# Designing a minibinder against a bacterial YhcH/YjgK/YiaL family protein

Target sequence: MIIDKIENANIYKNLGERIKQSFDYIVQTDLKNLAPGKYEIDGENIFALVSEYKTKQESEGKLEAHRKYIDIQYVISGEELMGYVPLGNQQILEPYKEENDIVFFKGDKSFTKVSAGMFAIFFPEDVHMPGILAGQKSSVKKLVIKCLFSGL

Starting binder: GIPTLPEAAKRVMRAFGVDPDDADYFPQLISPNFAELVFELEDGSTVFAYIQRDKDEPNVFHVEIEIEN

Co-folded model of the target and the binder:
Amino acid sequence: MIIDKIENANIYKNLGERIKQSFDYIVQTDLKNLAPGKYEIDGENIFALVSEYKTKQESEGKLEAHRKYIDIQYVISGEELMGYVPLGNQQILEPYKEENDIVFFKGDKSFTKVSAGMFAIFFPEDVHMPGILAGQKSSVKKLVIKCLFSGL
Amino acid sequence: GIPTLPEAAKRVMRAFGVDPDDADYFPQLISPNFAELVFELEDGSTVFAYIQRDKDEPNVFHVEIEIEN
């Protein structure tokens, strides 16, 4: 797991070409005016999901992980808590579904606040619970870039 | 044409009597075919709608509903 402000993105571009392209997209795109939806950056190798939603309580969240894609989650506006725990022997809540590239878990986690202008990178071994309220329910606009893990 | 996940989310809100044009709720897109929609009813309960596009029939959506007070 990596959490940092976008001004430090250059530190992480050497992790892979698709990660570099993802950060270039974040800094070159007028994200505040981008409508919710799916946007292709490099076909199925790199695509973005733009969402606007209200944060929720931890009891309403699910721990999740991905196997095919890396998540680069960039908060465009607002703030949220993101739960994290390394993948281990957690109880499976919902088994892996290839069509969504997602598996759900139960278990303990640690929270970090991620605010506008910050990003989180979640690799396949990073179990995470995003979208959790930081103090009170509030609106968030978030970009999630799905970056194909194999062949970075 | 083929409905989007946001269009399917609007249909779910209308089914609960919530006008999606009067509400500040949009689905959280989890994958290209899967979204979570969270909205509030007038009685203060919260609806969690999990919207999955059918694998074989792109005009078909499966919706699972959870309601919490």
């Amino acid at each position: 797991m990596i959490i940092d402000k976008i001004e430090n993105a250059n530190i992480y571009k050497n992790l892979g070409e698709r990660i570099k392209q993802s950060f270039d997209y974040i800094v070159q795109t007028d994200l505040k005016n981008l409508a919710p939806g799916k946007y292709e950056i490099d076909g199925e190798n790199i695509f973005a999901l733009v969402s606007e939603y209200k944060t929720k309580q931890e009891s309403e969240g699910k721990l999740e992980a991905h196997r095919k894609y890396i998540d680069i989650q960039y908060v465009i506006s607002g703030e949220e808590l993101m739960g994290y725990v390394p993948l281990g022997n957690q109880q499976i809540l919902e088994p892996y579904k290839e069509e969504n590239d997602i598996v759900f878990f139960k278990g303990d986690k640690s929270f970090t606040k991620v605010s506008a202008g910050m990003f989180a990178i979640f690799f396949p071994e990073d179990v995470h619970m995003p979208g959790i309220l930081a103090g009170q329910k509030s609106s968030v606009k978030k970009l999630v870039i799905k970056c194909l893990f194999s062949g970075l | 044409g083929i409905p989007t996940l946001p269009e399917a989310a609007k249909r779910v809100m209308r089914a609960f009597g919530v006008d999606p044009d009067d509400a500040d709720y949009f689905p959280q897109l989890i994958s290209p075919n899967f979204a979570e929609l969270v909205f509030e009813l007038e009685d203060g309960s919260t609806v969690f709608a999990y919207i999955q596009r059918d694998k074989d029939e792109p005009n078909v959506f499966h919706v699972e509903i959870e309601i919490e007070n």

All structures and binding outcomes here are computed, not measured.

## Trial 1

The variant with F to E at position 26, modelled with the target, seemingly binds about as well as the starting design. On the binder's first strand, F26 lies against target E52, whereas glutamate only grazes E52 and Y53, so that packing appears dispensable. The mutation is not kept.

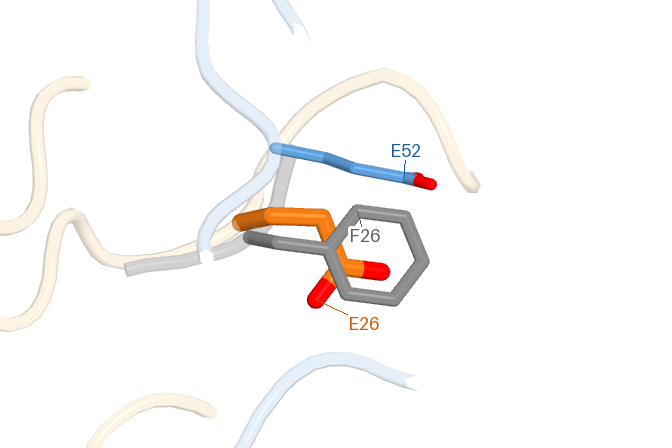
F to E at position 26 near target E52, with the old side chain gray, the new one orange and target residues blue. These views use one predicted model apiece and draw its polar contacts as dashes; some don't hold up in repeat predictions, and the text doesn't count them.

## Trial 2

Changing I to L at position 30, S to T at 31, F to W at 34 and E to L at 36 gives a large loss in predicted affinity. Originally, binder S31 hydrogen-bonds to target N100, F34 rests on N100 and F104, and E36 pairs with K56. The variant has no reliable pose to reveal which change matters, and is dropped.

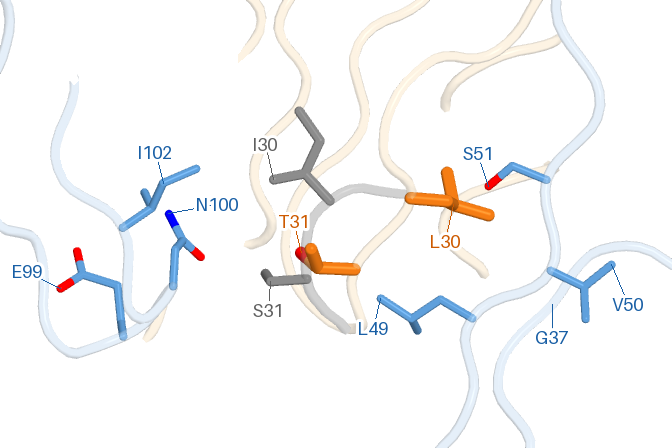
I to L at position 30 and S to T at 31, overlaid on the earlier pose near target L49, N100 and I102.

## Trial 3

Introduced into the starting design, L to V at position 29 and N to Q at 33 reduce predicted binding. Valine keeps the backbone hydrogen bond to target S51 and the packing on L49, but loses G37, perhaps because it is too short. Loop position 33 remains peripheral. Neither is kept.

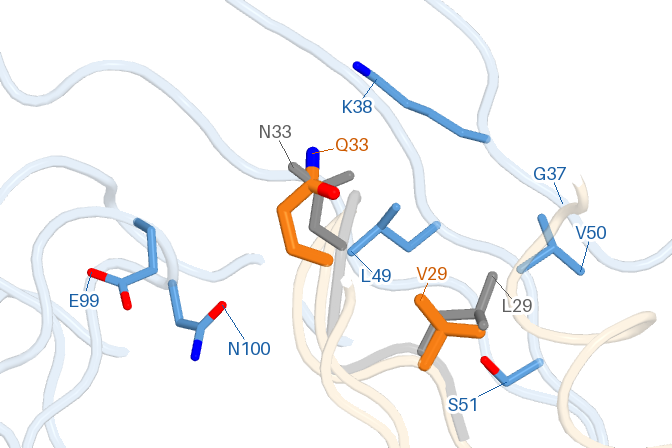
L to V at position 29 and N to Q at 33, with target G37, L49, S51 and N100.

## Trial 4

For this binder, P to L at position 27 with Q to D at 28 is predicted to help binding. Neither new side chain explains why: L27 makes only glancing contact, and D28 gives up packing on target Y53 and sits near the like-charged E64. However, binder Y25 gains a backbone hydrogen bond with target K54, and F26 moves from E52 toward K56 and G131. Removing proline may let the strand settle differently. This becomes the best design so far.

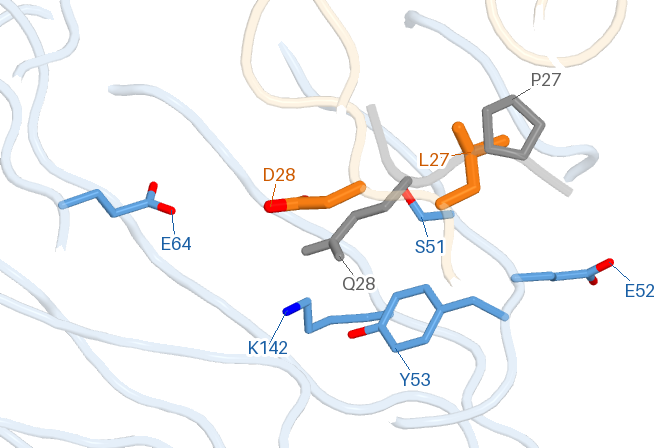
P to L at position 27 and Q to D at 28, with target S51, Y53 and E64.

## Trial 5

The variant with L to F at position 29 and Q to R at 52 is a much weaker binder in the model. The ring covers more of the target but loses the backbone hydrogen bond to S51. Arginine lacks glutamine's hydrogen bonds to target E99 and N100, and binder S31 also lets go of N100. New contacts elsewhere apparently cannot compensate, and both mutations are dropped.

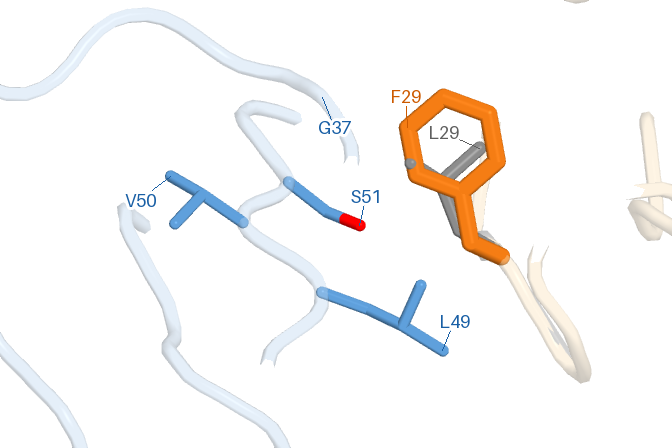
L to F at position 29, with target G37, L49, V50 and S51.

## Trial 6

Changing L to S at position 27, I to D at 30, S to Q at 31 and E to R at 40 causes a steep loss in predicted affinity. Beforehand, binder I30 packs on target I102, S31 bonds to N100 and E40 pairs with K137. No credible pose emerges, so the cause is unresolved and the set is discarded.

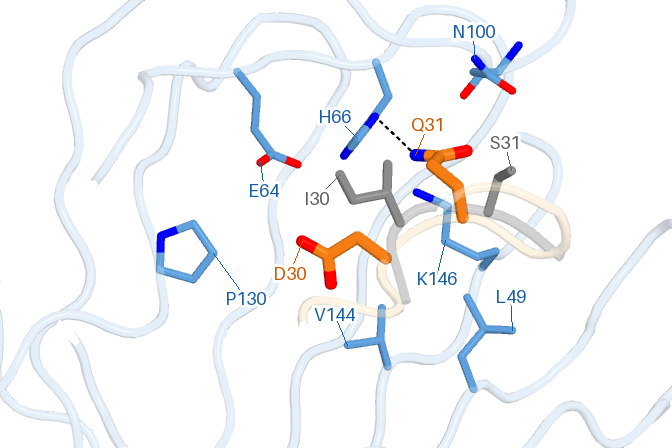
I to D at position 30 and S to Q at 31, with target L49, N100 and K146.

## Trial 7

Introduced into the best design so far, P to G at position 6, L to I at 27, F to I at 34 and V to I at 38 sharply reduce predicted binding. Of the original residues, only F34 packs firmly, against target N100. The variant's placement is too uncertain to explain the result, and it is set aside.

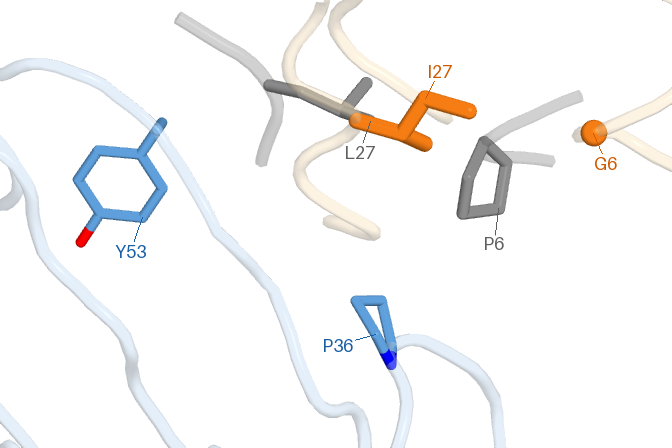
L to I at position 27 and P to G at 6, with target P36 and Y53.

## Trial 8

Here, F to Y at position 34 is predicted to hinder binding. Both rings, on the binder's second strand, rest against target N100, and the added hydroxyl gains no hydrogen bond with the target. The contacts offer no clear explanation, and phenylalanine stays.

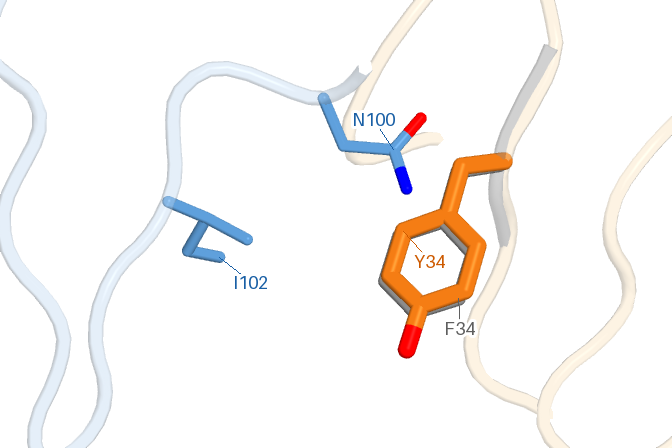
F to Y at position 34, with target N100 and I102.

## Trial 9

The variant with F to E at position 26, now modelled alongside L27 and D28, is seemingly a far stronger binder. Where the ring lay on target Y53, K56 and G131, glutamate packs on Y53 and K54 and hydrogen-bonds to the K54 backbone.

The pose shifts. Binder D24 and Y25 release K54, while L27 gains a backbone hydrogen bond with target E52, and D28 bonds to S51 and packs on Y53. The mutation that made little difference in trial 1 may work now because leucine, unlike proline, has a backbone NH for strand pairing. It is carried forward.

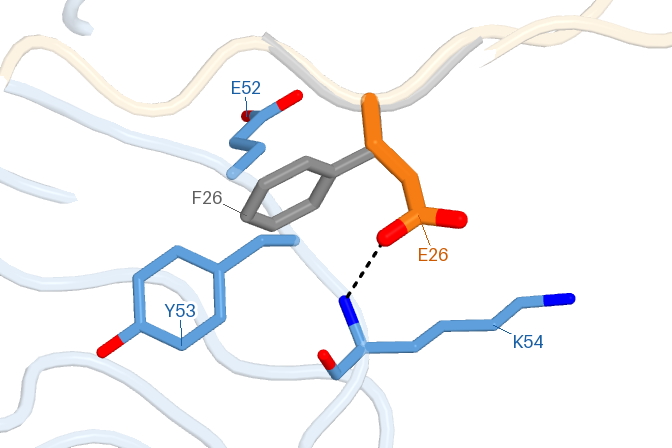
F to E at position 26, with the old binder overlaid on the new pose beside target E52, Y53 and K54.

## Trial 10

Changing F to L at position 16, L to M at 29, P to A at 32 and E to R at 68 gives a gain in predicted affinity. Binder R68 forms a new salt bridge with target E60, a plausible contributor, though untested alone. M29 preserves leucine's contacts, A32 keeps target K38 and F47 while losing L49, and position 16 stays off the interface. All four are kept.

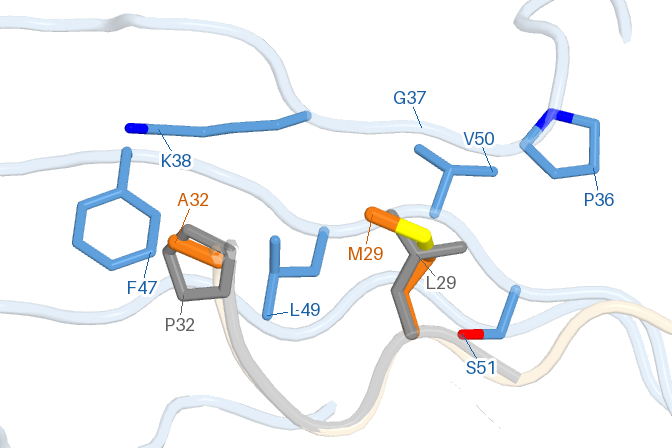
L to M at position 29 and P to A at 32, with target G37, K38, F47 and L49.

## Trial 11

Introduced together, P to I at position 6, L to E at 27, M to V at 29 and R to K at 68 produce a large predicted loss of binding. They alter the residues covering target P36, G37 and L49 and the partner of E60. Charge beside the nonpolar P36 could be costly, but no dependable pose is available to check. None is kept.

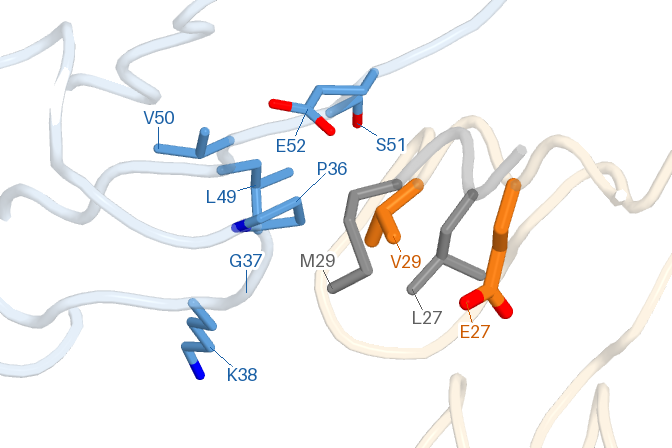
M to V at position 29 and L to E at 27, with target P36, G37, L49 and E52.

## Trial 12

Combining L to Y at position 27 with I to V at 30 hinders binding in the model. Tyrosine retains the packing on target P36 and the backbone bond with E52, while valine loses only a light touch on L49. The contacts leave the decline largely unexplained, and both are dropped.

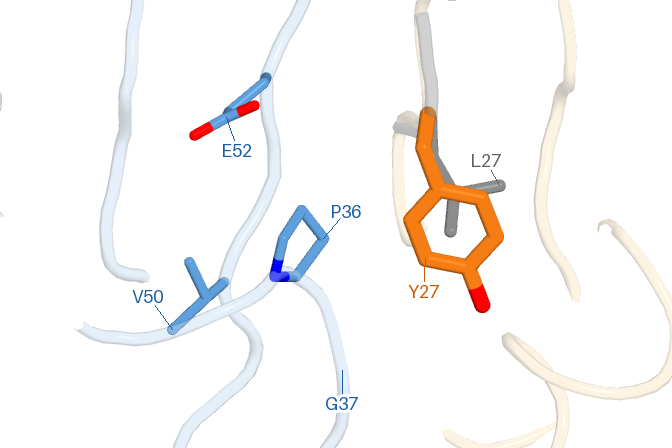
L to Y at position 27, with target P36 and E52.

## Trial 13

The variant with E to R at position 26 is modelled as a weaker binder. Arginine still lies on target Y53 and K54, but loses the hydrogen bond to the K54 backbone and brings positive charge near that lysine. Both effects probably count against it, and glutamate stays.

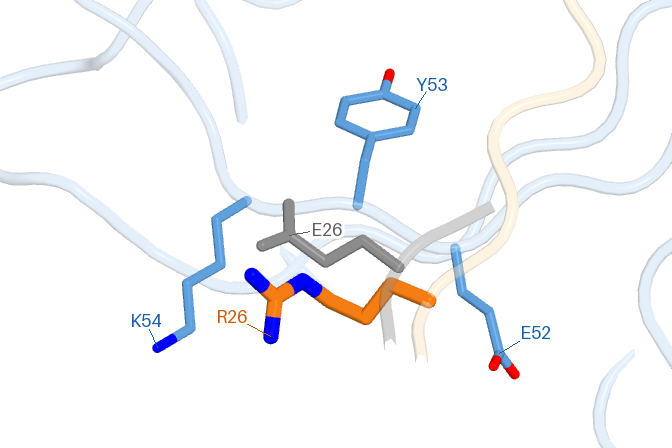
E to R at position 26, with target E52, Y53 and K54.

## Trial 14

Changing P to I at position 6, E to L at 26, L to S at 27 and A to E at 32 brings a large loss in predicted affinity. Binder E32 gains a salt bridge with target K38, and I6 adds packing on P36. However, L26 loses Y53 and the bond to K54, and S27 leaves P36. These losses may outweigh the gains, and the set is dropped.

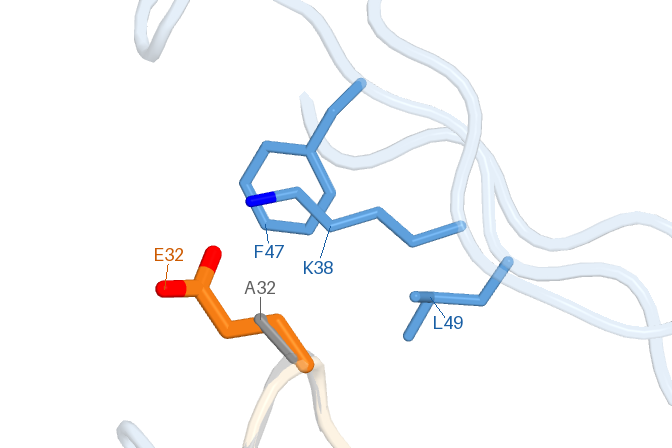
A to E at position 32, with target K38, F47 and L49.

## Trial 15

Introduced alone, L to N at position 27 greatly reduces predicted binding. The backbone hydrogen bond with target E52 survives, but packing on P36 disappears. This suggests that strand pairing is not enough, and that the side chain should also cover the proline's nonpolar ring. Leucine stays.

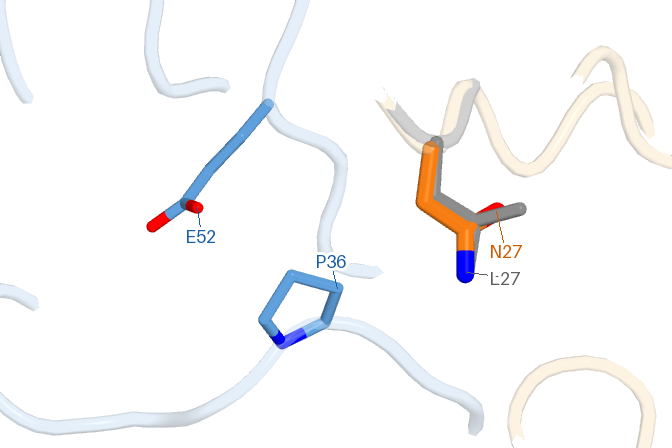
L to N at position 27, with target P36 and E52.

## Trial 16

For this binder, P to K at position 6, E to F at 26, D to R at 28 and M to L at 29 are predicted to hinder binding severely. F26 returns to target K56 and G131, and the pose shifts, pulling binder L27 off P36 and E52. Position 6 loses target G37, and R28 trades the bond to S51 for a salt bridge with E64, while L29 keeps methionine's contacts. The shift may be the main cost. All are discarded.

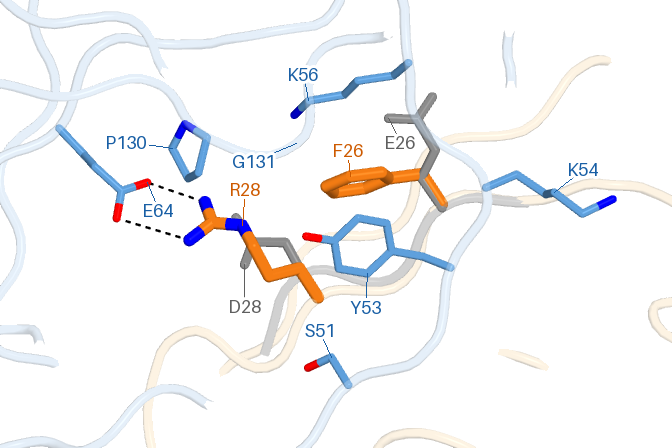
E to F at position 26 and D to R at 28, with the old binder overlaid on the new pose near target Y53, K56, E64 and G131.

## Trial 17

The variant with E to Y at position 26 and Q to L at 52 is a far weaker binder in the model. Tyrosine also settles on target K56 and G131, and binder L27 again loses P36 and E52, suggesting that a ring at 26 favors the earlier pose. L52 cannot make glutamine's hydrogen bond to target N100. Neither is kept.

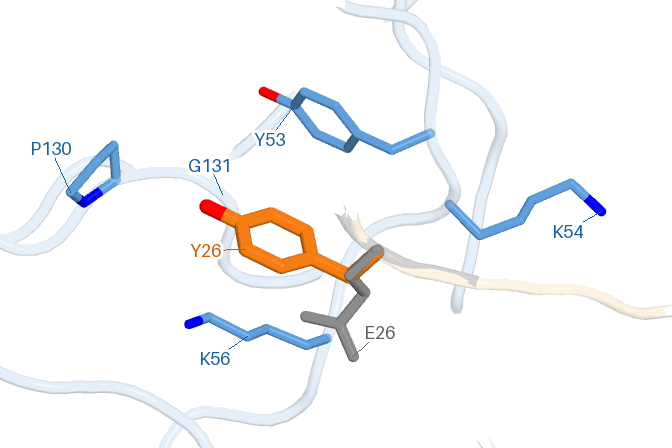
E to Y at position 26, with the old binder overlaid on the new pose near target Y53, K56 and G131.

## Trial 18

Changing P to A at position 6, E to S at 26, A to S at 32 and K to R at 55 gives a loss in predicted affinity. S26 keeps target Y53 but no longer reaches K54, while A6 and R55 loosen the packing on target G37 and E99, respectively. S32 matches alanine's contacts. Several small losses may add up, and the set is dropped.

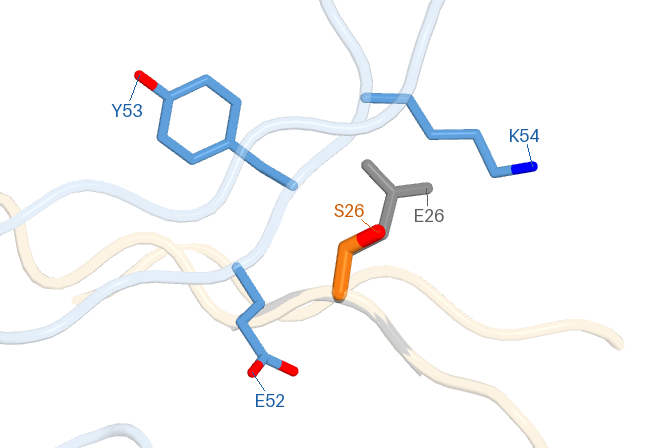
E to S at position 26, with target E52, Y53 and K54.

## What this target wants

The best design comes from trial 10, combines the mutations of trials 4, 9 and 10, and is predicted to bind far better than the start, with a confidently modelled interface.

Final binder: GIPTLPEAAKRVMRALGVDPDDADYELDMISANFAELVFELEDGSTVFAYIQRDKDEPNVFHVEIEIRN

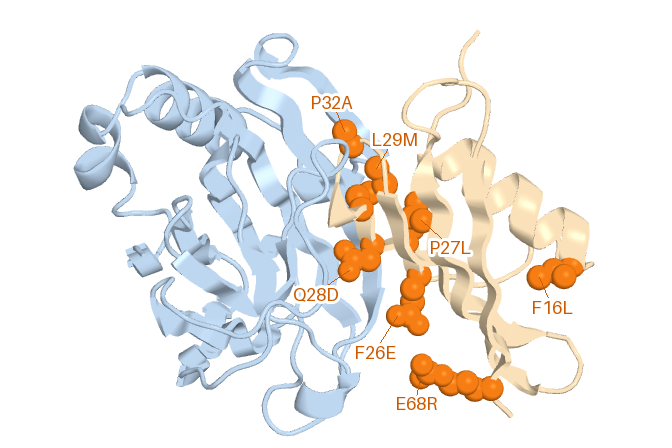
The final complex, with the target pale blue, the binder pale orange and side chains that differ from the start as orange spheres.

The predictions favor a binder strand paired with target S51 to K54. On that strand they favor glutamate at 26 to bond with the K54 backbone, leucine at 27 to cover P36, aspartate at 28 to bond with S51, and methionine or leucine at 29 across G37 and L49.

Around it, the favored design has S31 and Q52 hydrogen-bonding to target N100, with F34 packed against that residue. Binder A32 rests on target K38 and F47, P6 on G37, and R68 pairs with E60, though these roles are not tested singly.

The predictions argue against arginine or, in this pose, an aromatic ring at 26, a small polar residue at 27, and tyrosine at 34. With less certainty, they disfavor valine or phenylalanine at 29 and replacing S31 or Q52. Extra salt bridges do not rescue predicted binding when contacts along the central strand are lost.